Side-chain replacements in a nanobody against SUMO

The target is small ubiquitin-related modifier (SUMO).

Target sequence: MSDQETKPSSHDSADKKDGEYIKLKVIGQDNSEIHFKVKMTTHLKKLKESYCQRQGVPMNSLRFLFEGQRIADNQTPKELGMEDEDVIEVYQEQTGGYVDI

Starting nanobody, numbered sequentially along the chain: QVQLQESGGGLVQAGGSLRLSCTTSGRTSNIHRVSWFRQAPGEEREFVGAIRIASGRTYYADSVKGRFTISRDNAKNTFYLQMNSLKTEDTAVYYCAAAVAYYSGGRISYELYWGQGTQVTVSS

A model of the two together, with the target as the first chain:
């Protein structure tokens, strides 16, 4: 909703959930903040790839969390219930860590 | 610290309905989002749906959209997953999880707390 800078054409933003872009804030452990605009239906792999490329690190070296949940490559903002201005936290991938249950 | 307890799982015939409950306790005031996940044997845990606490807005995986509904009872610190038109592929252990927000140094972070899970079995 807030990423539509132009005035909406209708009261109820009949404008599209599927074609809509949202802004996601990707925050690294160094407190850096990079913003990405993504379609609600786009696989988040693209965001992960762009971030890793900007940081000069391999894809498998970082993990991306949305509200504590690891983001898989094939998940979309729509599937995860993301909204405009939501935060993605980035951490170093932890080899040998345990993920039980 | 937040504790979650699921209940309401069981055996149901395909086409049937079941309502799961997720009761939260402890420091519940900082819960930002409650989510439901499920896991079938030998598979990875799968997102089912969520409710964002501040807005009340709900979100669903495509595989359950239109069949499952999330709601809450604020007075009881309880969240519900109403599952309708159940299919055999809905058979899984269902978990609720709470994302708890923390602020440190002007920055928001989250920790995810999990329940123990409740078994749902859908027979044909």
């Amino acid at each position: 909703m807030s990423d539509q800078e132009t005035k909406p054409s209708s009261h109820d933003s009949a404008d599209k959930k599927d074609g809509e872009y949202i802004k996601l804030k990707v925050i690294g452990q160094d407190n850096s903040e990079i913003h990405f605009k993504v379609k609600m239906t786009t696989h988040l792999k693209k965001l992960k790839e762009s971030y890793c490329q900007r940081q000069g690190v391999p894809m498998n070296s970082l993990r991306f969390l949305f509200e504590g949940q690891r983001i898989a490559d094939n998940q979309t903002p729509k599937e995860l219930g993301m909204e405009d201005e939501d935060v993605i936290e980035v951490y170093q991938e932890q080899t040998g860590g345990y993920v039980d249950i | 610290q937040v504790q979650l307890q699921e209940s309401g799982g069981g055996l149901v015939q395909a086409g049937g309905s079941l309502r799961l409950s997720c009761t939260t306790s402890g420091r519940t005031s900082n819960i930002h989002r409650v989510s439901w996940f499920r896991q079938a044997p030998g598979e990875e845990r799968e997102f089912v749906g969520a409710i964002r606490i501040a807005s009340g807005r709900t979100y669903y995986a495509d595989s359950v959209k239109g069949r499952f509904t999330i709601s809450r009872d604020n007075a009881k610190n309880t969240f519900y997953l109403q599952m309708n038109s159940l299919k055999t592929e809905d058979t899984a252990v269902y978990y609720c999880a709470a994302a708890v927000a923390y602020y440190s140094g002007g920055r928001i972070s989250y920790e995810l707390y999990w329940g123990q899970g409740t078994q749902v079995t859908v027979s044909s």

Every structure and binding effect described here is a computational prediction, not a measurement.

The first design makes the replacements His32Ser, Ala99Arg and Arg107Met in the starting nanobody, and it is a far poorer predicted binder. Originally, His32 in CDR1 hydrogen bonds to the target's Glu67, and Ala99 in CDR3 rests against that glutamate. Arg107, also in CDR3, lies against target Ile27 and hydrogen bonds to Asn31 and the Gly28 backbone. Methionine cannot donate those bonds, and arginine may be too large at 99, but the variant has no reliable pose to confirm either idea. The starting nanobody remains the template, the best design so far and the basis for the next.

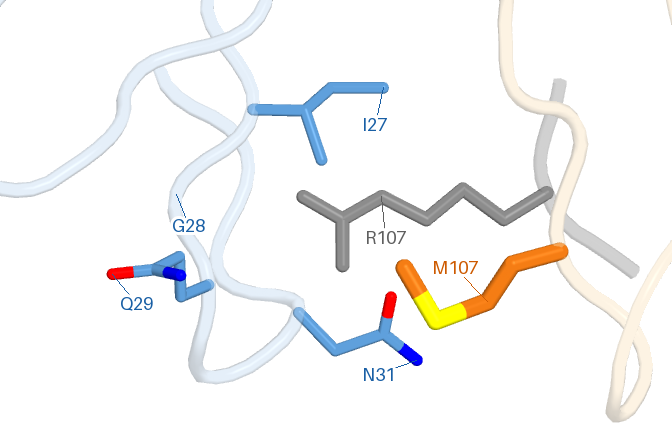
Arg107Met laid onto the template's pose near target Ile27, Gly28 and Asn31, with the old side chain gray, the new one orange and target residues blue. Throughout, dashed lines are the polar contacts of just the one model drawn; a bond that most other predictions lack is treated as absent in the text.

The second design combines Arg57Lys, Ser109Thr and Tyr110Phe, and predicted binding is about unchanged. In CDR2, Arg57 forms a salt bridge with target Glu83, which the lysine only grazes. In CDR3, threonine trades the serine's hydrogen bond to target Glu89 for packing. Phe110, like tyrosine, lies against target Glu67 and hydrogen bonds through its backbone to Glu89, suggesting that the hydroxyl is dispensable. The template stays.

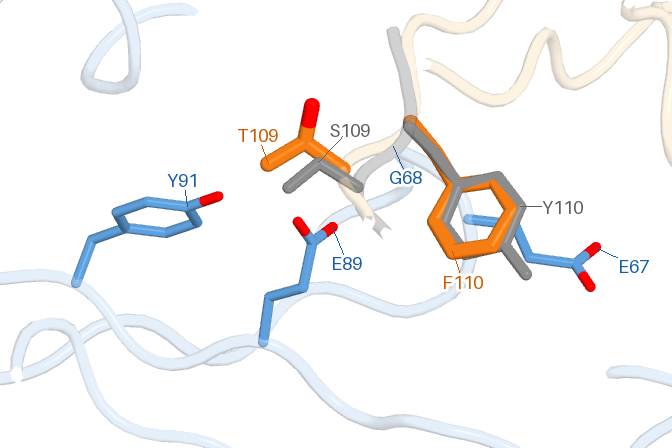
Tyr110Phe and Ser109Thr beside target Glu67, Glu89 and Tyr91.

Arg107Lys, Ile108Arg and Tyr110Phe, all in CDR3, are together predicted to destabilize the complex and are not kept. No dependable pose emerges. Since Phe110 preserves its contacts in the previous design, suspicion falls on the other two. Lysine retains the charge at 107 but lacks arginine's flat array of hydrogen-bond donors, while Ile108, which only brushes target Glu89, gives way to a long, charged side chain.

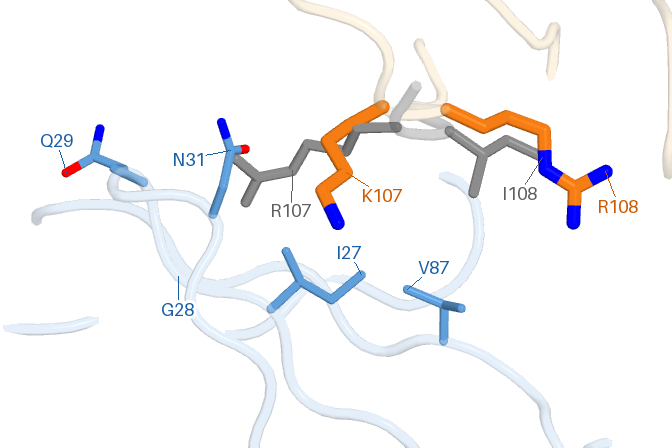
Arg107Lys and Ile108Arg with target Ile27, Asn31 and Val87.

With Arg57Thr, Ala99Leu and Leu112Arg, the nanobody is a much poorer predicted binder, and its placement is uncertain. Threonine gives up the salt bridge to target Glu83, and leucine adds bulk where Ala99 meets target Glu67. Arginine brings charge to the CDR3 position that lies against target Gly68 and Gln69. These effects cannot be separated, and the design is set aside.

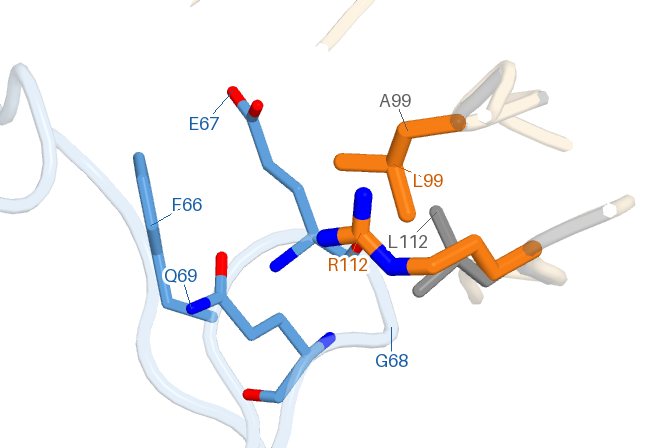
Leu112Arg and Ala99Leu superimposed on the template's pose near target Glu67, Gly68 and Gln69.

Next come Tyr59Lys, Arg107Tyr and Tyr110Asn, which are predicted to destabilize the complex greatly. In the template, Tyr59 of CDR2 covers target Gly81 and Glu83 and hydrogen bonds to the latter. The design removes rings at 59 and 110 along with the charge at 107. Lost packing surface is a plausible cause, though there is no trustworthy pose to inspect.

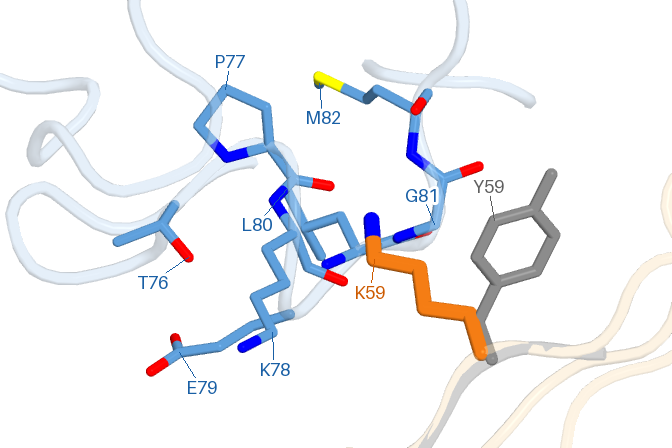
Tyr59Lys laid onto the template's pose beside target Lys78, Leu80 and Gly81.

A design carrying Tyr59Phe, Ser109Val and Tyr110Thr is a far poorer predicted binder, with no settled pose. The first two replacements remove hydroxyls that bond to target Glu83 and Glu89, respectively. Threonine at 110 could still offer a backbone hydrogen bond, but it probably cannot cover target Glu67 as a ring does. The starting nanobody is still the template.

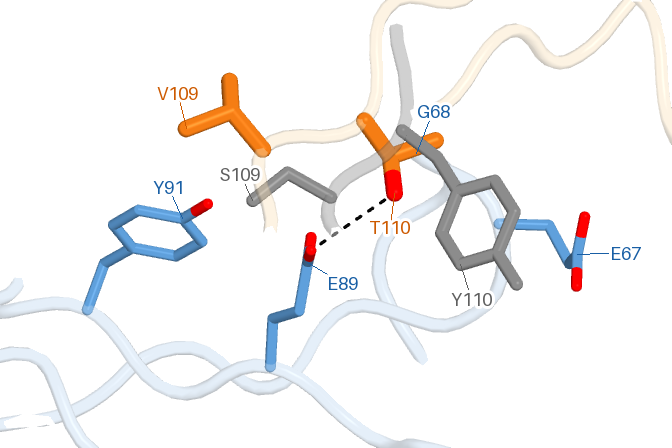
Tyr110Thr and Ser109Val with target Glu67, Glu89 and Tyr91.

The combination of Arg57Lys, Tyr110Phe and Glu111Arg is predicted to stabilize the complex. Here Lys57 keeps the salt bridge to target Glu83 and Phe110 keeps the tyrosine's contacts, although the binder's Ser109 loses its hydrogen bond to target Glu89. Position 111 in CDR3 has no lasting target contact before or after, so contacts do not explain the gain. Reversing its charge may suit the acidic target surface at longer range. This design becomes the template, carrying all three replacements forward.

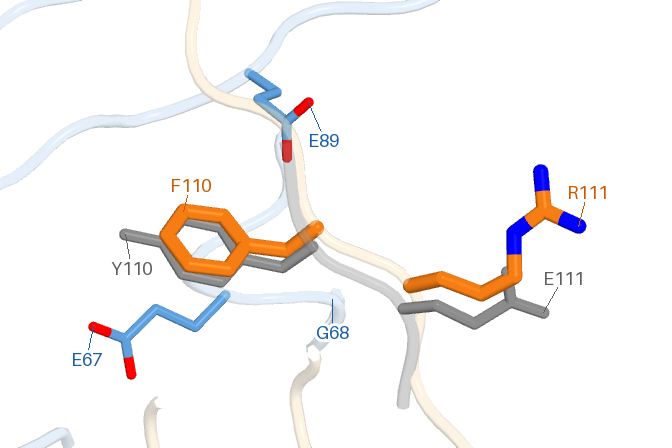
Tyr110Phe and Glu111Arg with target Glu67, Gly68 and Glu89.

On this template, Arg52Leu, Tyr59Arg and Leu112Thr give a much poorer predicted binder. Arg52 in CDR2 forms salt bridges with target Glu67, Glu83 and Asp86 and hydrogen bonds to the Gly81 backbone. A leucine side chain can do none of this. The design also loses the ring at 59 and shortens the side chain against target Gly68. Without a clear pose, the lost charge pairing is only a likely contributor.

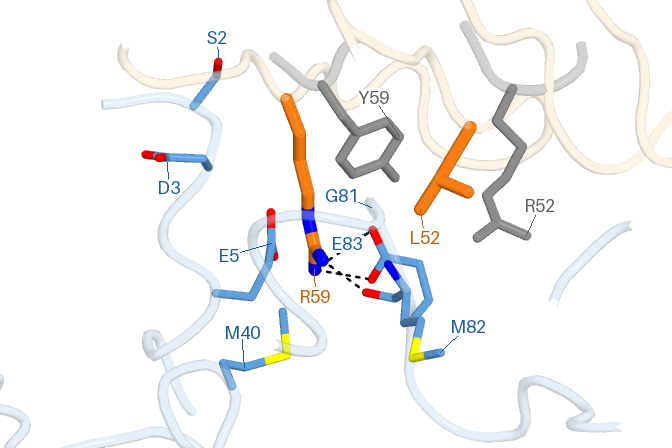
Tyr59Arg and Arg52Leu with target residues including Gly81, Met82 and Glu83.

Ile53Trp, Ser104Asp and Ser109Thr are predicted to destabilize the complex. Neither 53 in CDR2 nor 104 in CDR3 holds a steady target contact in either form. Thr109 settles against target Glu89, whereas serine only skims Glu89 and Tyr91. The contacts leave the loss unexplained, though an added negative charge may be unwelcome near an acidic site. The template is unchanged.

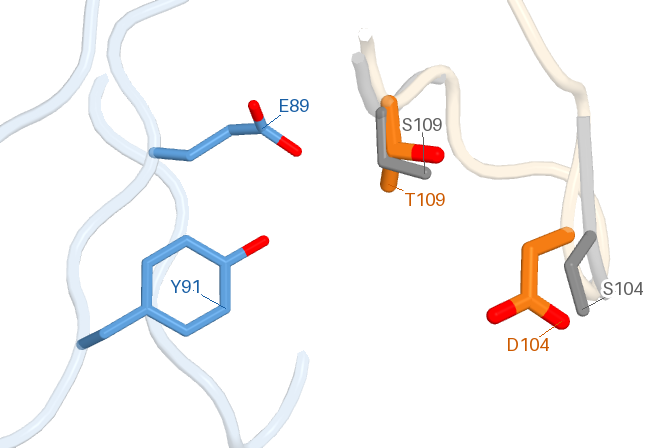
Ser109Thr and Ser104Asp with target Glu89 and Tyr91.

Introducing Arg33Ser, Arg52Glu and Ser109Arg yields a far poorer predicted binder that cannot be placed reliably. Arg33 in CDR1 normally lies against target Phe66, pairs with Glu67 and hydrogen bonds to the Leu80 backbone. Serine is too short to substitute, and glutamate at 52 would face a cluster of target carboxylates. Any attraction between Arg109 and target Glu89 apparently fails to compensate.

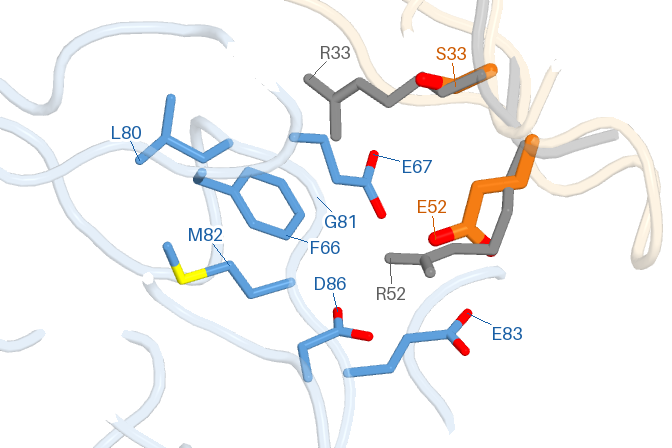
Arg52Glu and Arg33Ser overlaid on the template's pose near target Phe66, Glu67, Glu83 and Asp86.

The next design has His32Tyr, Ala99Tyr and Ile108Arg, a set predicted to destabilize the complex severely. Both tyrosines replace smaller residues that touch target Glu67, so they may crowd it. In this template Ile108 rests on target Val87, a nonpolar pairing for which arginine seems less suited. The variant's own pose is unresolved.

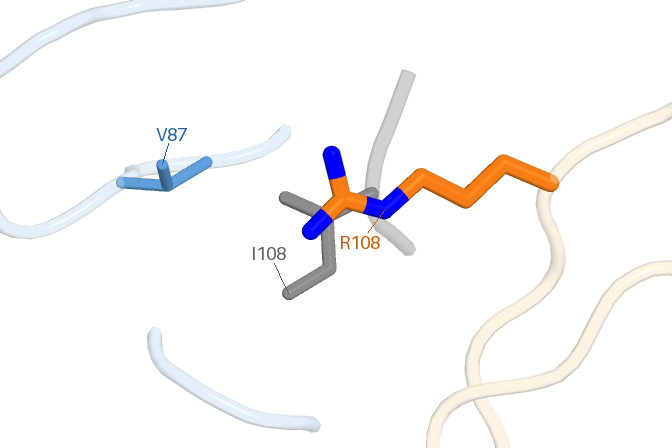
Ile108Arg laid onto the template's pose beside target Val87.

Ala99His, Arg107Leu and Phe110Asn make the nanobody a much poorer predicted binder, again without a dependable pose. Leucine might preserve the packing on target Ile27, but not the hydrogen bond to Asn31. Beside target Glu67, the small residue at 99 grows while the ring at 110 disappears, which probably spoils the fit of CDR3.

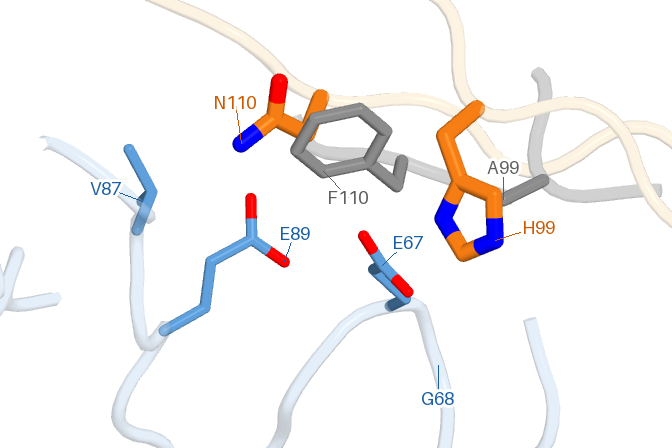
Phe110Asn and Ala99His with target Glu67, Val87 and Glu89.

For Arg52Phe, Phe110Tyr and Leu112Thr, the prediction is a strongly destabilized complex. Tyrosine at 110 is accommodated in the starting nanobody, so the other replacements are likelier causes. Phenylalanine at 52 offers no charge to target Glu67, Glu83 and Asp86, and threonine offers less nonpolar surface to target Gly68. No firm pose distinguishes these possibilities.

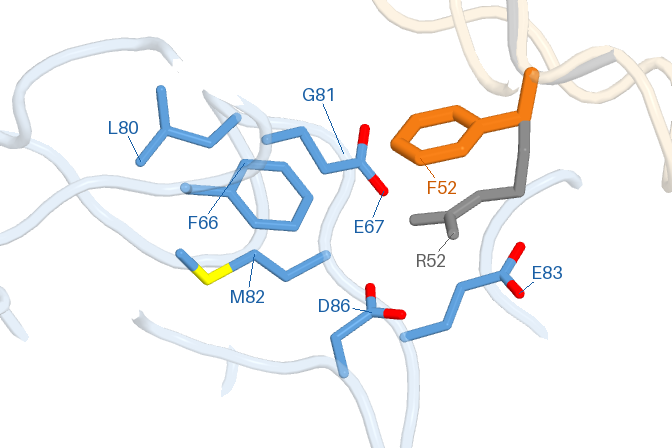
Arg52Phe superimposed on the template's pose among target Glu67, Glu83 and Asp86.

A design with Tyr59Arg, Ser109Asn and Phe110Thr is a far poorer predicted binder of uncertain orientation. Ser109 has little contact to lose, but the rings at 59 and 110 lie against target Gly81 and Glu67, respectively. Arginine could in principle pair with target Glu83, yet a complementary charge may not make up for the missing flat surfaces.

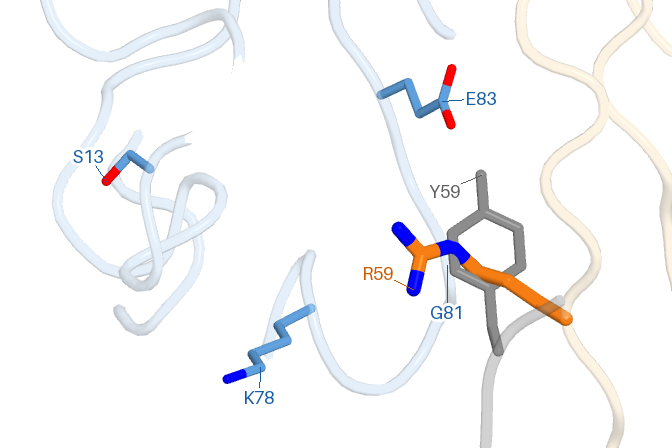
Tyr59Arg with target Lys78, Gly81 and Glu83.

Together, Arg33Glu, Tyr59Phe and Leu112Ile are predicted to destabilize the complex greatly. Two of the changes are modest, removing the hydroxyl that bonds to target Glu83 and reshaping the side chain against target Gly68. The reversal at 33 would turn a salt bridge with target Glu67 into repulsion. It is the leading suspect, although no reliable pose is available.

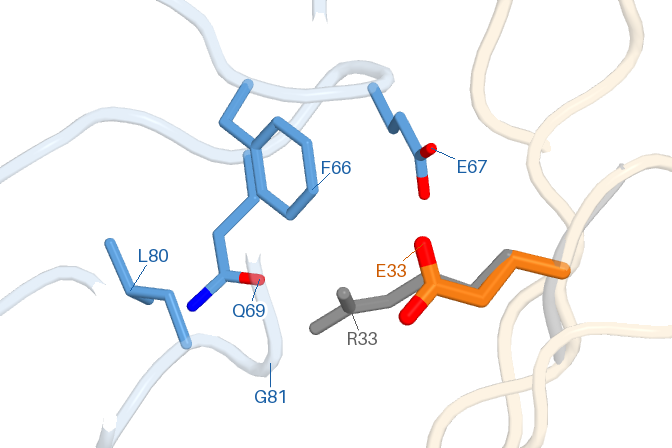
Arg33Glu laid onto the template's pose near target Phe66, Glu67 and Leu80.

Arg107Gln, Ser109Glu and Phe110Tyr produce a much poorer predicted binder whose position is undetermined. Glutamine could still hydrogen bond to target Asn31, but it is neutral and shorter than arginine. Glutamate at 109 would sit near target Glu89. Both changes make CDR3 less positive, which plausibly works against it on this surface.

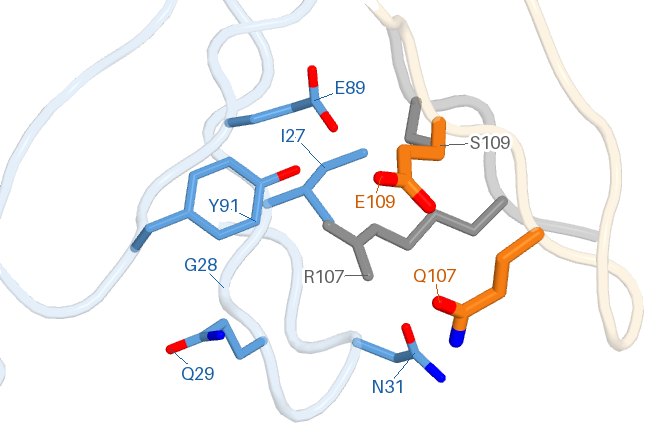
Arg107Gln and Ser109Glu overlaid on the template's pose near target Ile27, Asn31 and Glu89.

With Arg52Lys, Arg107Met and Phe110Thr, the complex is predicted to be strongly destabilized. Lysine preserves the charge facing target Glu83 and Asp86, but methionine forfeits the hydrogen bond to target Asn31, and threonine removes the ring against target Glu67. The pose is unclear, and no single replacement can be blamed. The template is still the seventh design.

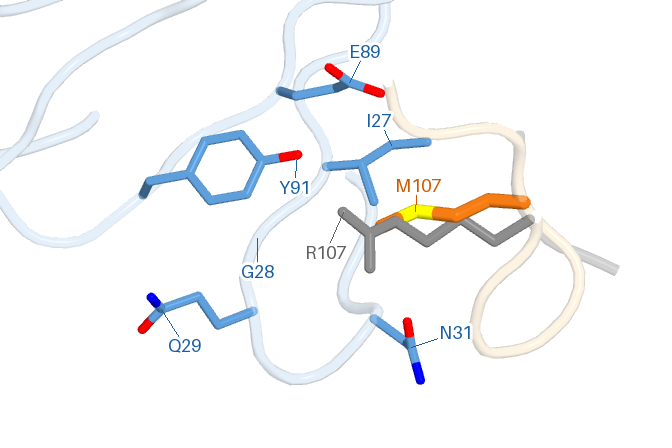
Arg107Met with target Ile27, Asn31 and Tyr91.

With Ile31Phe, Arg52Lys and Leu112Arg, the nanobody is a far better predicted binder. Where Leu112 simply rests on target Gly68, Arg112 forms a salt bridge and a backbone-to-backbone hydrogen bond with target Glu67 and lies along Glu67 and Gln69. Lys52 gives up the arginine's salt bridges and only grazes target Glu83 and Asp86. Position 31 in CDR1 has no steady target contact in either form.

The pose also shifts. The binder's Arg33 gains a salt bridge to target Asp86, while its Phe47 meets target Gly81 and its Tyr59 hydrogen bonds to that glycine's backbone. The hydrogen bonds from binder His32 to target Glu67 and from binder Arg33 to target Leu80 are lost, as is the packing of binder Phe37 against target Gln69. Arg112 and Arg33 thus appear to take over acidic partners from Arg52. Leu112Arg and Arg52Lys each also occur in a far poorer predicted binder, so the credit belongs to the combination, and all three replacements are kept.

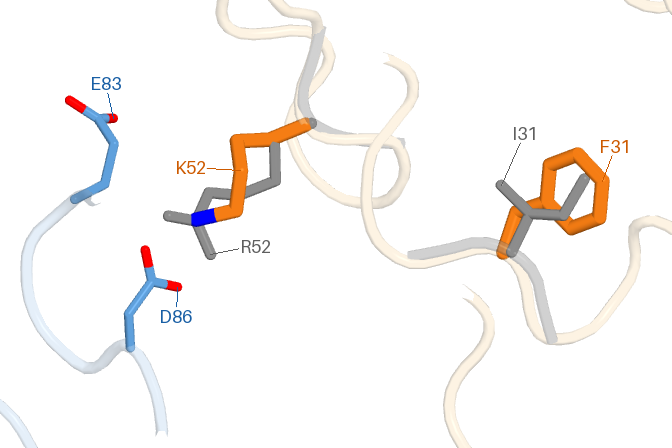
Arg52Lys and Ile31Phe with target Glu83 and Asp86, the previous binder laid onto the new pose.

This last design is the best overall, a far better predicted binder than the start, with a confidently modelled interface. It carries Ile31Phe, Arg52Lys, Arg57Lys, Tyr110Phe, Glu111Arg and Leu112Arg.

Final sequence: QVQLQESGGGLVQAGGSLRLSCTTSGRTSNFHRVSWFRQAPGEEREFVGAIKIASGKTYYADSVKGRFTISRDNAKNTFYLQMNSLKTEDTAVYYCAAAVAYYSGGRISFRRYWGQGTQVTVSS

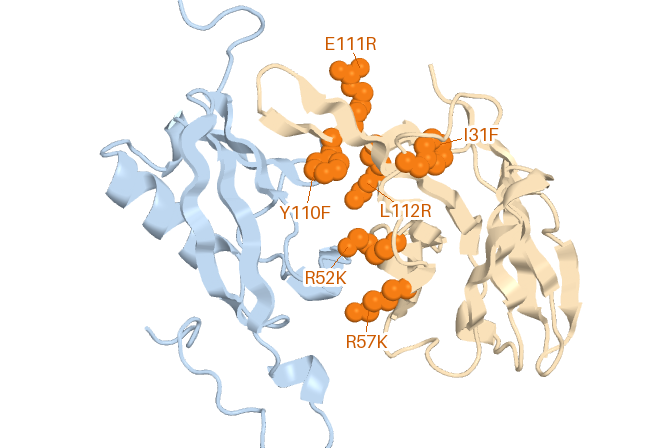
The whole final complex, with the target pale blue, the binder pale orange and side chains that differ from the start as orange spheres.

The predictions favor a binder that meets the target's Glu67, Glu83 and Asp86 with well-placed positive charges, here Arg33, Arg112 and Lys57. They also favor keeping a basic residue at binder position 52, where lysine suffices in the final combination. At the edge of the site, the binder's framework Asp62 pairs with target Lys78, although Asp62 and Lys57 also lie near like charges, target Asp18 and Lys17.

For packing, the predictions favor binder Tyr59 and Phe47 over target Gly81, an aromatic ring at 110 against target Glu67 with its backbone bonded to Glu89, and the long side chain of Arg107 across target Ile27, Asn31 and Tyr91. Binder position 99 appears to need a small residue such as alanine.

The predictions disfavor neutral or acidic residues at binder positions 33 and 52, bulk at 99, replacement of Tyr59 or Arg107, loss of the ring at 110 and added negative charge in CDR3. Because every design changes several residues at once, these preferences are inferences from combinations.